Biochemist: The target is a putative Xre family transcriptional regulator from Selenomonadaceae: MEEHKYDTETGVELKRDVRPLTIKYQGRSKTFDMPGWYPATDECDATFTQDDLKVYDNAIKELKAEVEHLLLPNEIRTIRKRLNLTQIQAGLILGGGKRAFQKYESGDILPSRAISNLLRLLSIKPSLLKELPAADEE

The binder starts as this nanobody: QVQLVESGGGLVRTGGSLRLSCAASGSTSLIKYWKWYRQAPGLQREWIATISSLGVTSYASSVEGRFTGSRENEETVYLYLNNLEPEDTAVYYCEVIHKDTGESYWGQGTQVTVSS

Structure prediction before any mutation:
């Protein structure tokens, strides 16, 4: 069932819909499907819930990661699992601390360029992991 | 608490350019989005641009290609208005959105007037 909403300032009906939105970063653009509450015409602005804004935030991070050559959450998870590392182990060996990979893989923060490149090299030659010192010797 | 001050408005001829700024003070680490709006006399307030804390921007179709938003630092954003037309005449407002709650704070606006 579709929900109905009204803009409080204008009384205009808003309908649940998904429309294209274009975002821009450093000369690059990305268009994605943005869920929201939209008017039928341009009588008033659309409105967005917190869950809608998570879609927007993810699109922002994806564009920034593409421009800056950073790994995305799924790429990081895939590489970590191939290396047979837990998230805690990855943070202690590869850097960022024991909670870093949880945040990278949930999409809460983007990894650095350095961490992204380290993971790329380890994806190509996993045996290099043996060359890295363990952060915790207990 | 965030306090906002817009500036950079003024009188300009058709085809001209202006740079607006929005300066924030107070709890500026809580800002997630910077938004620009405008309101012409007798019309509804219209969203025109969003600048995220990561510097990624988006624009309303009415201004895309002519207006460019940028983030200078955690306390200041700019809106570059190019190829201005008389219908761009309005009071321009900055809104910031709280990082977690979605709470908003507004400035008092800056007048832009475009003469023919």
């Amino acid at each position: 069932m579709e929900e109905h909403k009204y803009d409080t300032e204008t009384g205009v009906e808003l309908k649940r819909d998904v429309r294209p939105l274009t975002i821009k970063y450093q000369g690059r653009s990305k268009t994605f499907d943005m869920p929201g509450w939209y008017p039928a015409t341009d009588e008033c602005d659309a409105t967005f819930t917190q869950d809608d804004l998570k879609v927007y935030d993810n699109a922002i991070k994806e564009l920034k990661a593409e421009v800056e050559h950073l790994l995305l959450p799924n790429e990081i998870r895939t590489i970590r699992k191939r290396l047979n590392l837990t998230q805690i182990q990855a943070g202690l060996i590869l850097g960022g601390g024991k909670r870093a990979f949880q945040k990278y893989e949930s999409g809460d923060i983007l990894p650095s360029r350095a961490i992204s490149n380290l993971l790329r090299l380890l994806s190509i030659k996993p045996s290099l992991l043996k060359e890295l010192p363990a952060a915790d010797e207990e | 608490q965030v306090q906002l001050v817009e500036s950079g408005g003024g009188l300009v001829r058709t085809g001209g350019s202006l740079r607006l700024s929005c300066a924030a003070s107070g709890s500026t680490s809580l800002i997630k989005y910077w938004k620009w709006y405008r309101q012409a006399p007798g019309l509804q307030r219209e969203w025109i641009a969003t600048i995220s804390s990561l510097g990624v921007t988006s624009y309303a179709s009415s201004v895309e290609g002519r207006f460019t938003g940028s983030r200078e630092n955690e306390e200041t954003v700019y809106l570059y208005l190019n190829n201005l037309e008389p219908e761009d005449t309005a009071v321009y407002y900055c809104e910031v959105i709280h990082k977690d709650t979605g709470e908003s704070y507004w400035g008092q606006g800056t007048q832009v007037t475009v003469s023919s």

Where do they meet?

Structural biologist: The site includes a target strand, Leu21 to Tyr25, a helical face from Gln50 to Lys64, and loop residues such as Asp45. The binder's CDR2 lies against the strand and helix, CDR1 meets the helix, and framework residues reach the loops. Numbering is sequential along each chain and follows no antibody scheme. All the structures and effects on binding here come from computation rather than measurement.

Biochemist: What does p.Gly102Met do in the binder's CDR3?

Structural biologist: The modelled interaction gets stronger. Glycine only grazes target Gln50, while methionine reaches Leu53 as well. A little extra hydrophobic cover on the helix may help, though both contacts are light. This mutant becomes the parent sequence, the one that later swaps are made in and compared with.

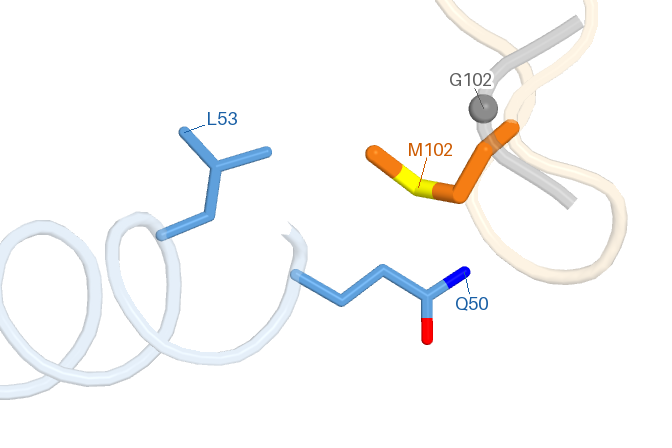
The p.Gly102Met swap, with the old residue in gray, the new in orange, and target Gln50 and Leu53 in blue. Here and below, any dashes link polar atoms that lie close in one sampled model; the text goes by what most predictions agree on, which may be fewer bonds.

Biochemist: And p.Ser58Asn, in CDR2?

Structural biologist: It strengthens the modelled interaction. Serine rests against target Ile23 and hydrogen-bonds to target Tyr56. Asparagine keeps that bond and packs against the target's Leu21, Ile23 and Tyr56, so it probably fills the space between strand and helix better. The parent sequence now carries both Asn58 and Met102.

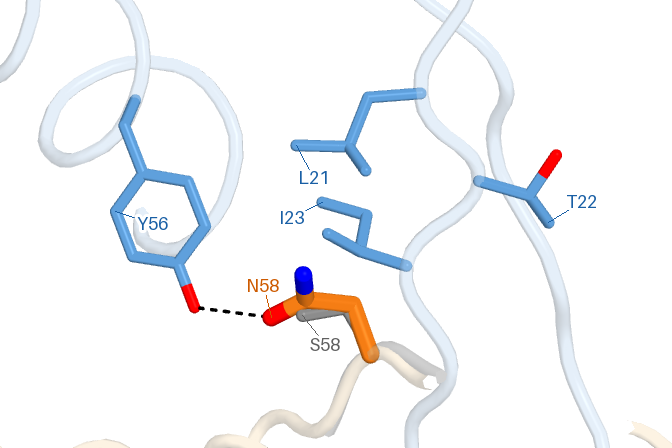
The p.Ser58Asn swap beside target Leu21, Thr22, Ile23 and Tyr56.

Biochemist: What happens with p.Tyr33Phe, in CDR1?

Structural biologist: The modelled interaction gets much weaker. The binder's tyrosine lies against target Tyr56 and hydrogen-bonds to target Asp57, whereas the mutant cannot be placed with confidence. Phenylalanine lacks only the hydroxyl, which suggests that this hydrogen bond matters.

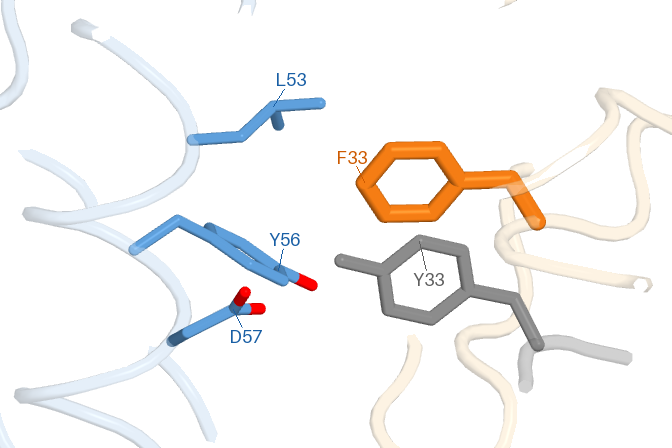
The p.Tyr33Phe swap with target Leu53, Tyr56 and Asp57.

Biochemist: How about p.Tyr33Arg at the same position?

Structural biologist: That gives a far weaker modelled interaction, with no reliable pose. Arginine could in principle pair with target Asp57, but its long, flexible chain may be a poor substitute for a ring lying against target Tyr56.

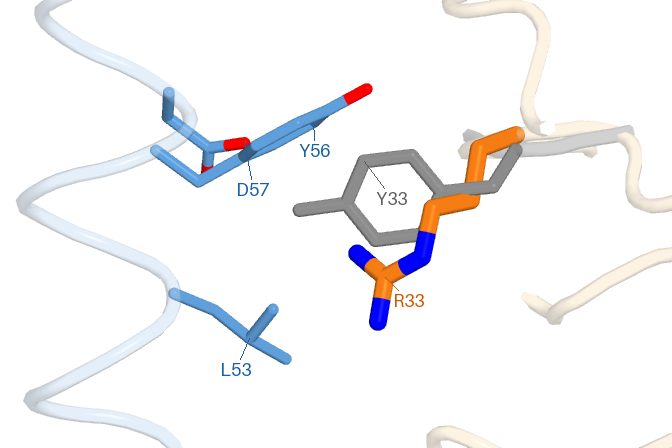
The p.Tyr33Arg mutant overlaid on the parent's pose, near target Leu53, Tyr56 and Asp57.

Biochemist: Back in CDR2, what comes of p.Thr57Trp?

Structural biologist: The modelled interaction weakens sharply. Threonine pairs backbone to backbone with target Lys24, and its side chain also hydrogen-bonds to that residue's backbone. The mutant's position is uncertain, but I suspect that tryptophan both forfeits the hydroxyl's bond and is too bulky so close to the strand.

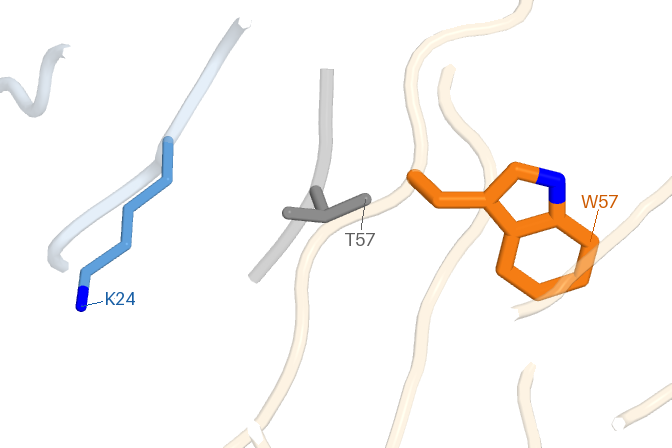
The p.Thr57Trp swap next to target Lys24.

Biochemist: And p.Thr50Pro, also in CDR2?

Structural biologist: This mutant's modelled interaction is far weaker, and no dependable pose emerges. Threonine only brushes target Tyr56, so that contact hardly explains the loss. Proline restricts the backbone and removes its amide hydrogen, which might distort the base of the loop.

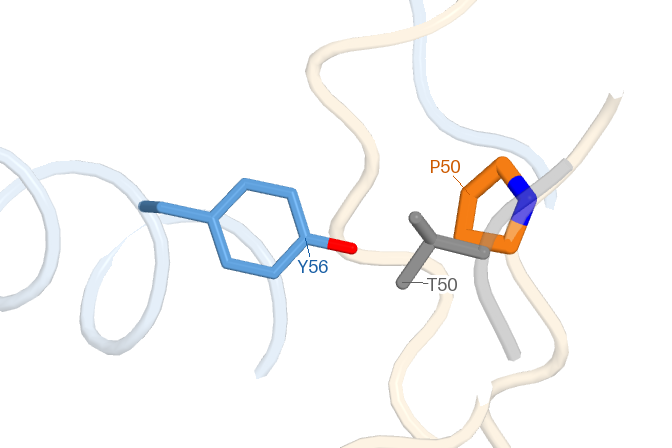
The p.Thr50Pro mutant laid onto the parent's pose, beside target Tyr56.

Biochemist: What does p.Met102Trp do in CDR3?

Structural biologist: The modelled interaction stays about the same. Where methionine skims target Gln50 and Leu53, tryptophan packs against both, and binder Tyr33 gains contact with target Leu53. The contacts don't explain why the added packing brings no benefit. Met102 stays in the parent sequence.

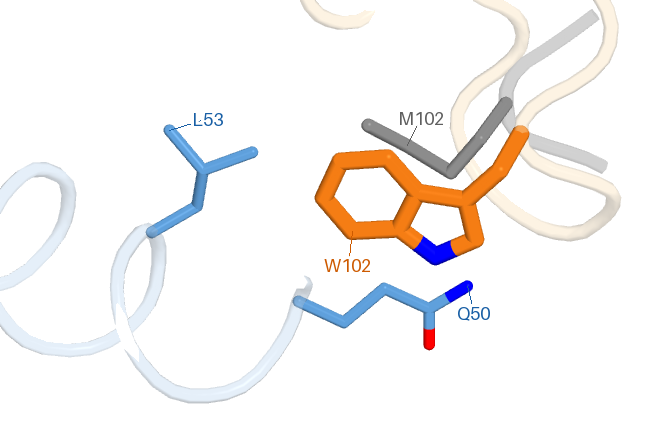
The p.Met102Trp swap with target Gln50 and Leu53.

Biochemist: How does p.Val56Tyr fare in CDR2?

Structural biologist: It makes the modelled interaction much weaker. The binder's valine nestles among target Ile23, Tyr25 and Ile60, a hydrophobic patch spanning strand and helix. Tyrosine yields no trustworthy pose, plausibly because a space suited to valine cannot take a large ring with a polar tip.

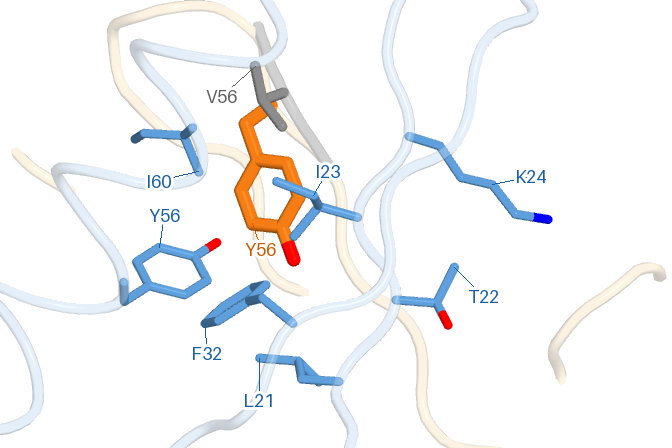
The p.Val56Tyr mutant overlaid on the parent's pose, among target residues including Ile23, Phe32, Tyr56 and Ile60.

Biochemist: What about p.Tyr33Leu, in CDR1?

Structural biologist: The modelled interaction gets weaker. Leucine still packs against target Tyr56 but cannot hydrogen-bond to target Asp57. Elsewhere, binder Lys32 settles against target Leu53 and binder Met102 against target Gln50 and Leu53, while binder Asn58 loses its packing with target Tyr56. The gains apparently fail to cover the losses. Why leucine costs less than phenylalanine is unclear from the contacts.

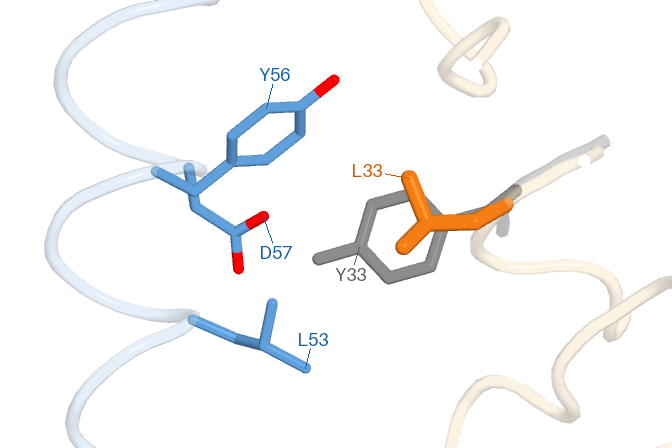
The p.Tyr33Leu swap beside target Leu53, Tyr56 and Asp57.

Biochemist: And p.Leu54Lys, in CDR2?

Structural biologist: A much weaker modelled interaction results. Leucine lies across target Ile60, Lys61 and Lys64, whose side chains all offer hydrocarbon surface. The mutant has no convincing placement, perhaps because it brings a positive charge up against those target lysines.

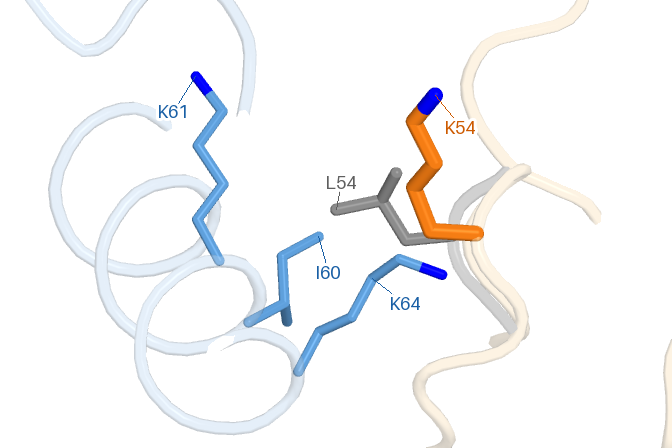
The p.Leu54Lys mutant laid onto the parent's pose, with target Ile60, Lys61 and Lys64.

Biochemist: What is the effect of p.Ser52Arg, in the same loop?

Structural biologist: It greatly weakens the modelled interaction. Serine makes only glancing contact with target Ile60, and with arginine the complex cannot be predicted confidently. There may be too little room against the helix for so long a side chain.

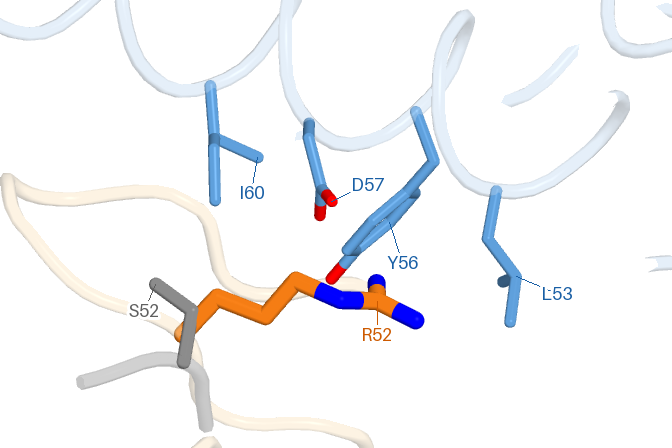
The p.Ser52Arg mutant overlaid on the parent's pose, near target Leu53, Tyr56, Asp57 and Ile60.

Biochemist: How does p.Tyr33Trp turn out in CDR1?

Structural biologist: The modelled interaction becomes far weaker, leaving no reliable pose. Tryptophan is aromatic and can donate a hydrogen bond, but it is broader and its donor sits elsewhere. It probably cannot meet target Tyr56 and Asp57 together as tyrosine does.

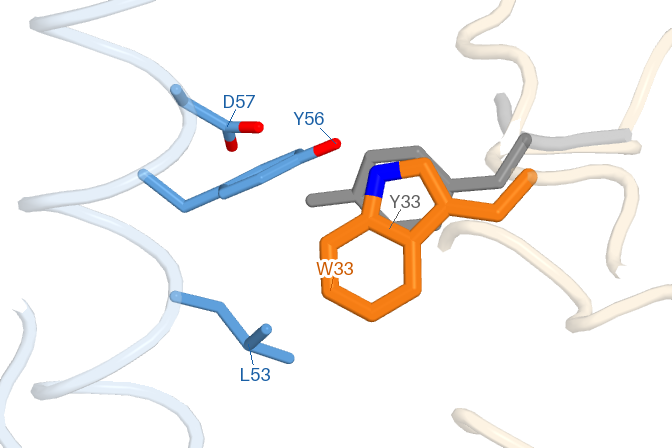
The p.Tyr33Trp swap with target Leu53, Tyr56 and Asp57.

Biochemist: What about p.Ser52Asp, in CDR2?

Structural biologist: Here the modelled interaction is much weaker. Serine's light touch on target Ile60 gives way to an uncertain pose. Aspartate is far smaller than arginine, so length alone seems an incomplete explanation at this position. Holding any charge beside that hydrophobic residue may be costly.

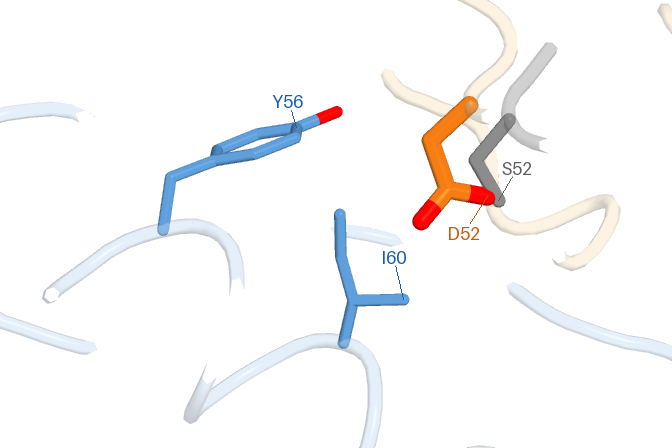
The p.Ser52Asp swap near target Tyr56 and Ile60.

Biochemist: And p.Ser52Gly?

Structural biologist: It too leaves the modelled interaction far weaker, without a dependable pose. Glycine adds neither bulk nor charge, and losing a faint contact with target Ile60 explains little. Taking the three swaps together, I infer that serine helps shape CDR2 in a confined spot, and that glycine may leave the loop too flexible.

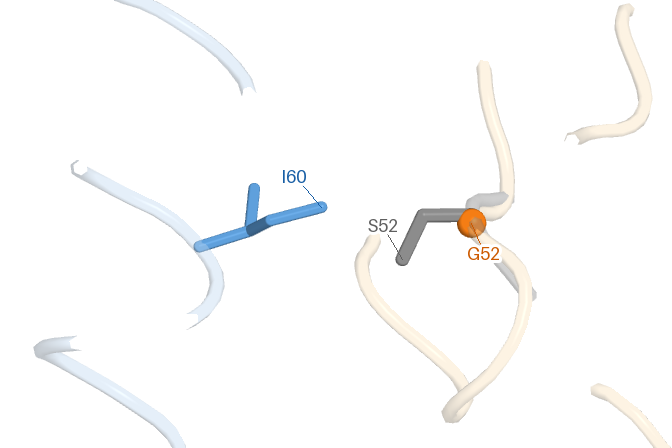
The p.Ser52Gly mutant laid onto the parent's pose, beside target Ile60.

Biochemist: What does p.Lys32Gln do in CDR1?

Structural biologist: The modelled interaction gets much weaker. Lysine forms a salt bridge with target Asp57, which glutamine reduces to a hydrogen bond. Binder Tyr33 gains packing with target Leu53, and binder Met102 with target Gln50, but the binder's framework Gln44 loses its hold on target Glu43 and Cys44. The charge pair appears important, possibly also for setting how the nanobody sits.

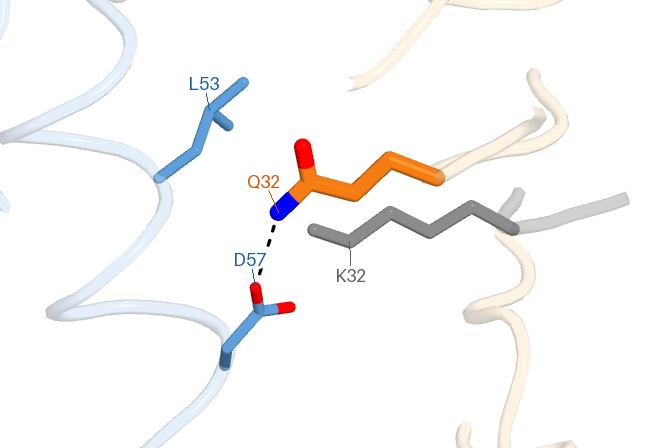
The p.Lys32Gln swap with target Leu53 and Asp57.

Biochemist: How about p.Asn58Asp, in CDR2?

Structural biologist: That weakens the modelled interaction severely. Asparagine fits against target Leu21, Ile23 and Tyr56 and hydrogen-bonds to the last, while the mutant cannot be confidently positioned. Aspartate has nearly the same shape, so the likely trouble is a charge in hydrophobic surroundings, the loss of the amide donor, or both.

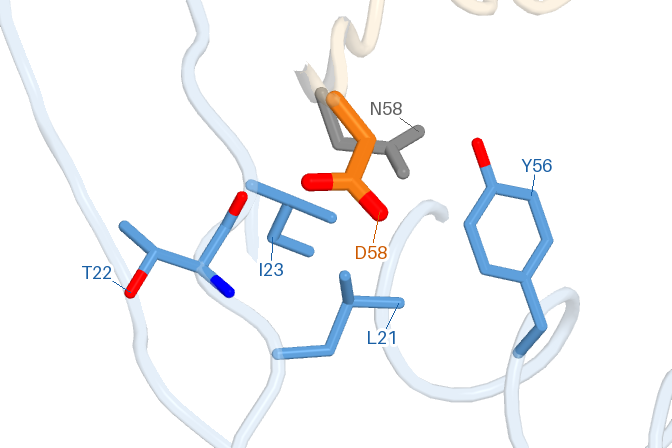
The p.Asn58Asp mutant overlaid on the parent's pose, with target Leu21, Thr22, Ile23 and Tyr56.

Biochemist: And p.Asn58Leu?

Structural biologist: The modelled interaction comes out far weaker. Leucine keeps the packing against target Leu21, Ile23 and Tyr56 but drops the hydrogen bond. In the binder's framework, Gln44 lets go of target Glu43 and Cys44, and Trp47 loses its backbone bond to target Asp45. Packing alone seems insufficient, since serine and asparagine, which both fare better, offer a neutral hydrogen-bonding group.

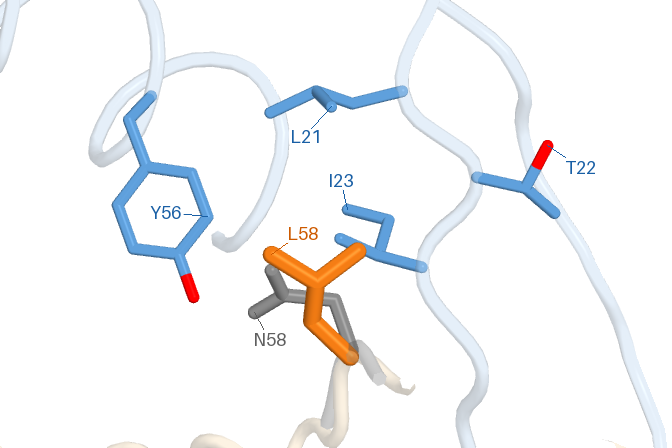
The p.Asn58Leu swap beside target Leu21, Thr22, Ile23 and Tyr56.

Biochemist: What happens with p.Thr57Asp, next door in the binder?

Structural biologist: The modelled interaction weakens. The backbone pairing with target Lys24 survives, but the side chain's bond to that residue's backbone disappears. Aspartate normally cannot donate a hydrogen bond as threonine does, which probably accounts for the loss. It may cost less than tryptophan because it still fits beside the strand.

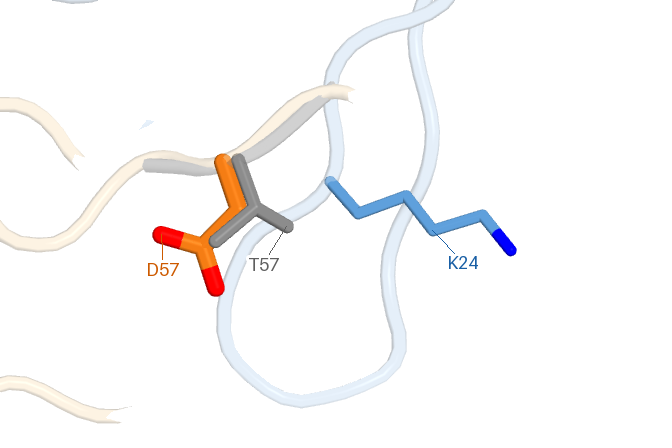
The p.Thr57Asp swap next to target Lys24.

Biochemist: Which design comes out best overall?

Structural biologist: The one carrying p.Ser58Asn and p.Gly102Met. Its modelled interaction is stronger than the starting nanobody's, and its interface is predicted with confidence. Its sequence is: QVQLVESGGGLVRTGGSLRLSCAASGSTSLIKYWKWYRQAPGLQREWIATISSLGVTNYASSVEGRFTGSRENEETVYLYLNNLEPEDTAVYYCEVIHKDTMESYWGQGTQVTVSS

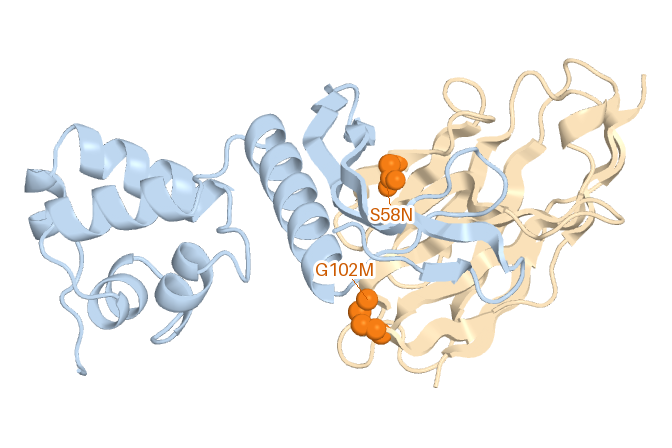
The whole final complex, with the target in pale blue, the binder in pale orange, and the side chains from p.Ser58Asn and p.Gly102Met as orange spheres.

Biochemist: So what does this target want from a binder?

Structural biologist: At the helix, the predictions favor meeting target Asp57 with both a positive charge, from binder Lys32, and a hydroxyl, from binder Tyr33, whose ring also lies against target Tyr56. They favor modestly sized hydrophobic side chains nearby: binder Leu54 over target Ile60, Lys61 and Lys64, and binder Val56 between helix and strand.

Along the strand, they favor neutral polar residues. Binder Thr57 bonds to the backbone of target Lys24, and binder Asn58 combines packing with a hydrogen bond to target Tyr56. At binder position 102, methionine does better than glycine, and tryptophan about as well as methionine. The binder's Tyr59 and Glu64 also engage target Lys24, and its Gln44 and Trp47 hold the target's Glu43 to Asp45 loop, though no swap tests them.

In the binder, the predictions argue against neutralizing Lys32, replacing Tyr33, putting a charge at 52, 54, 57 or 58, adding large rings at 56 or 57, or trading the hydrogen bond at 58 for packing alone. They also favor keeping Ser52 and avoiding proline at 50, even though those positions scarcely contact the target.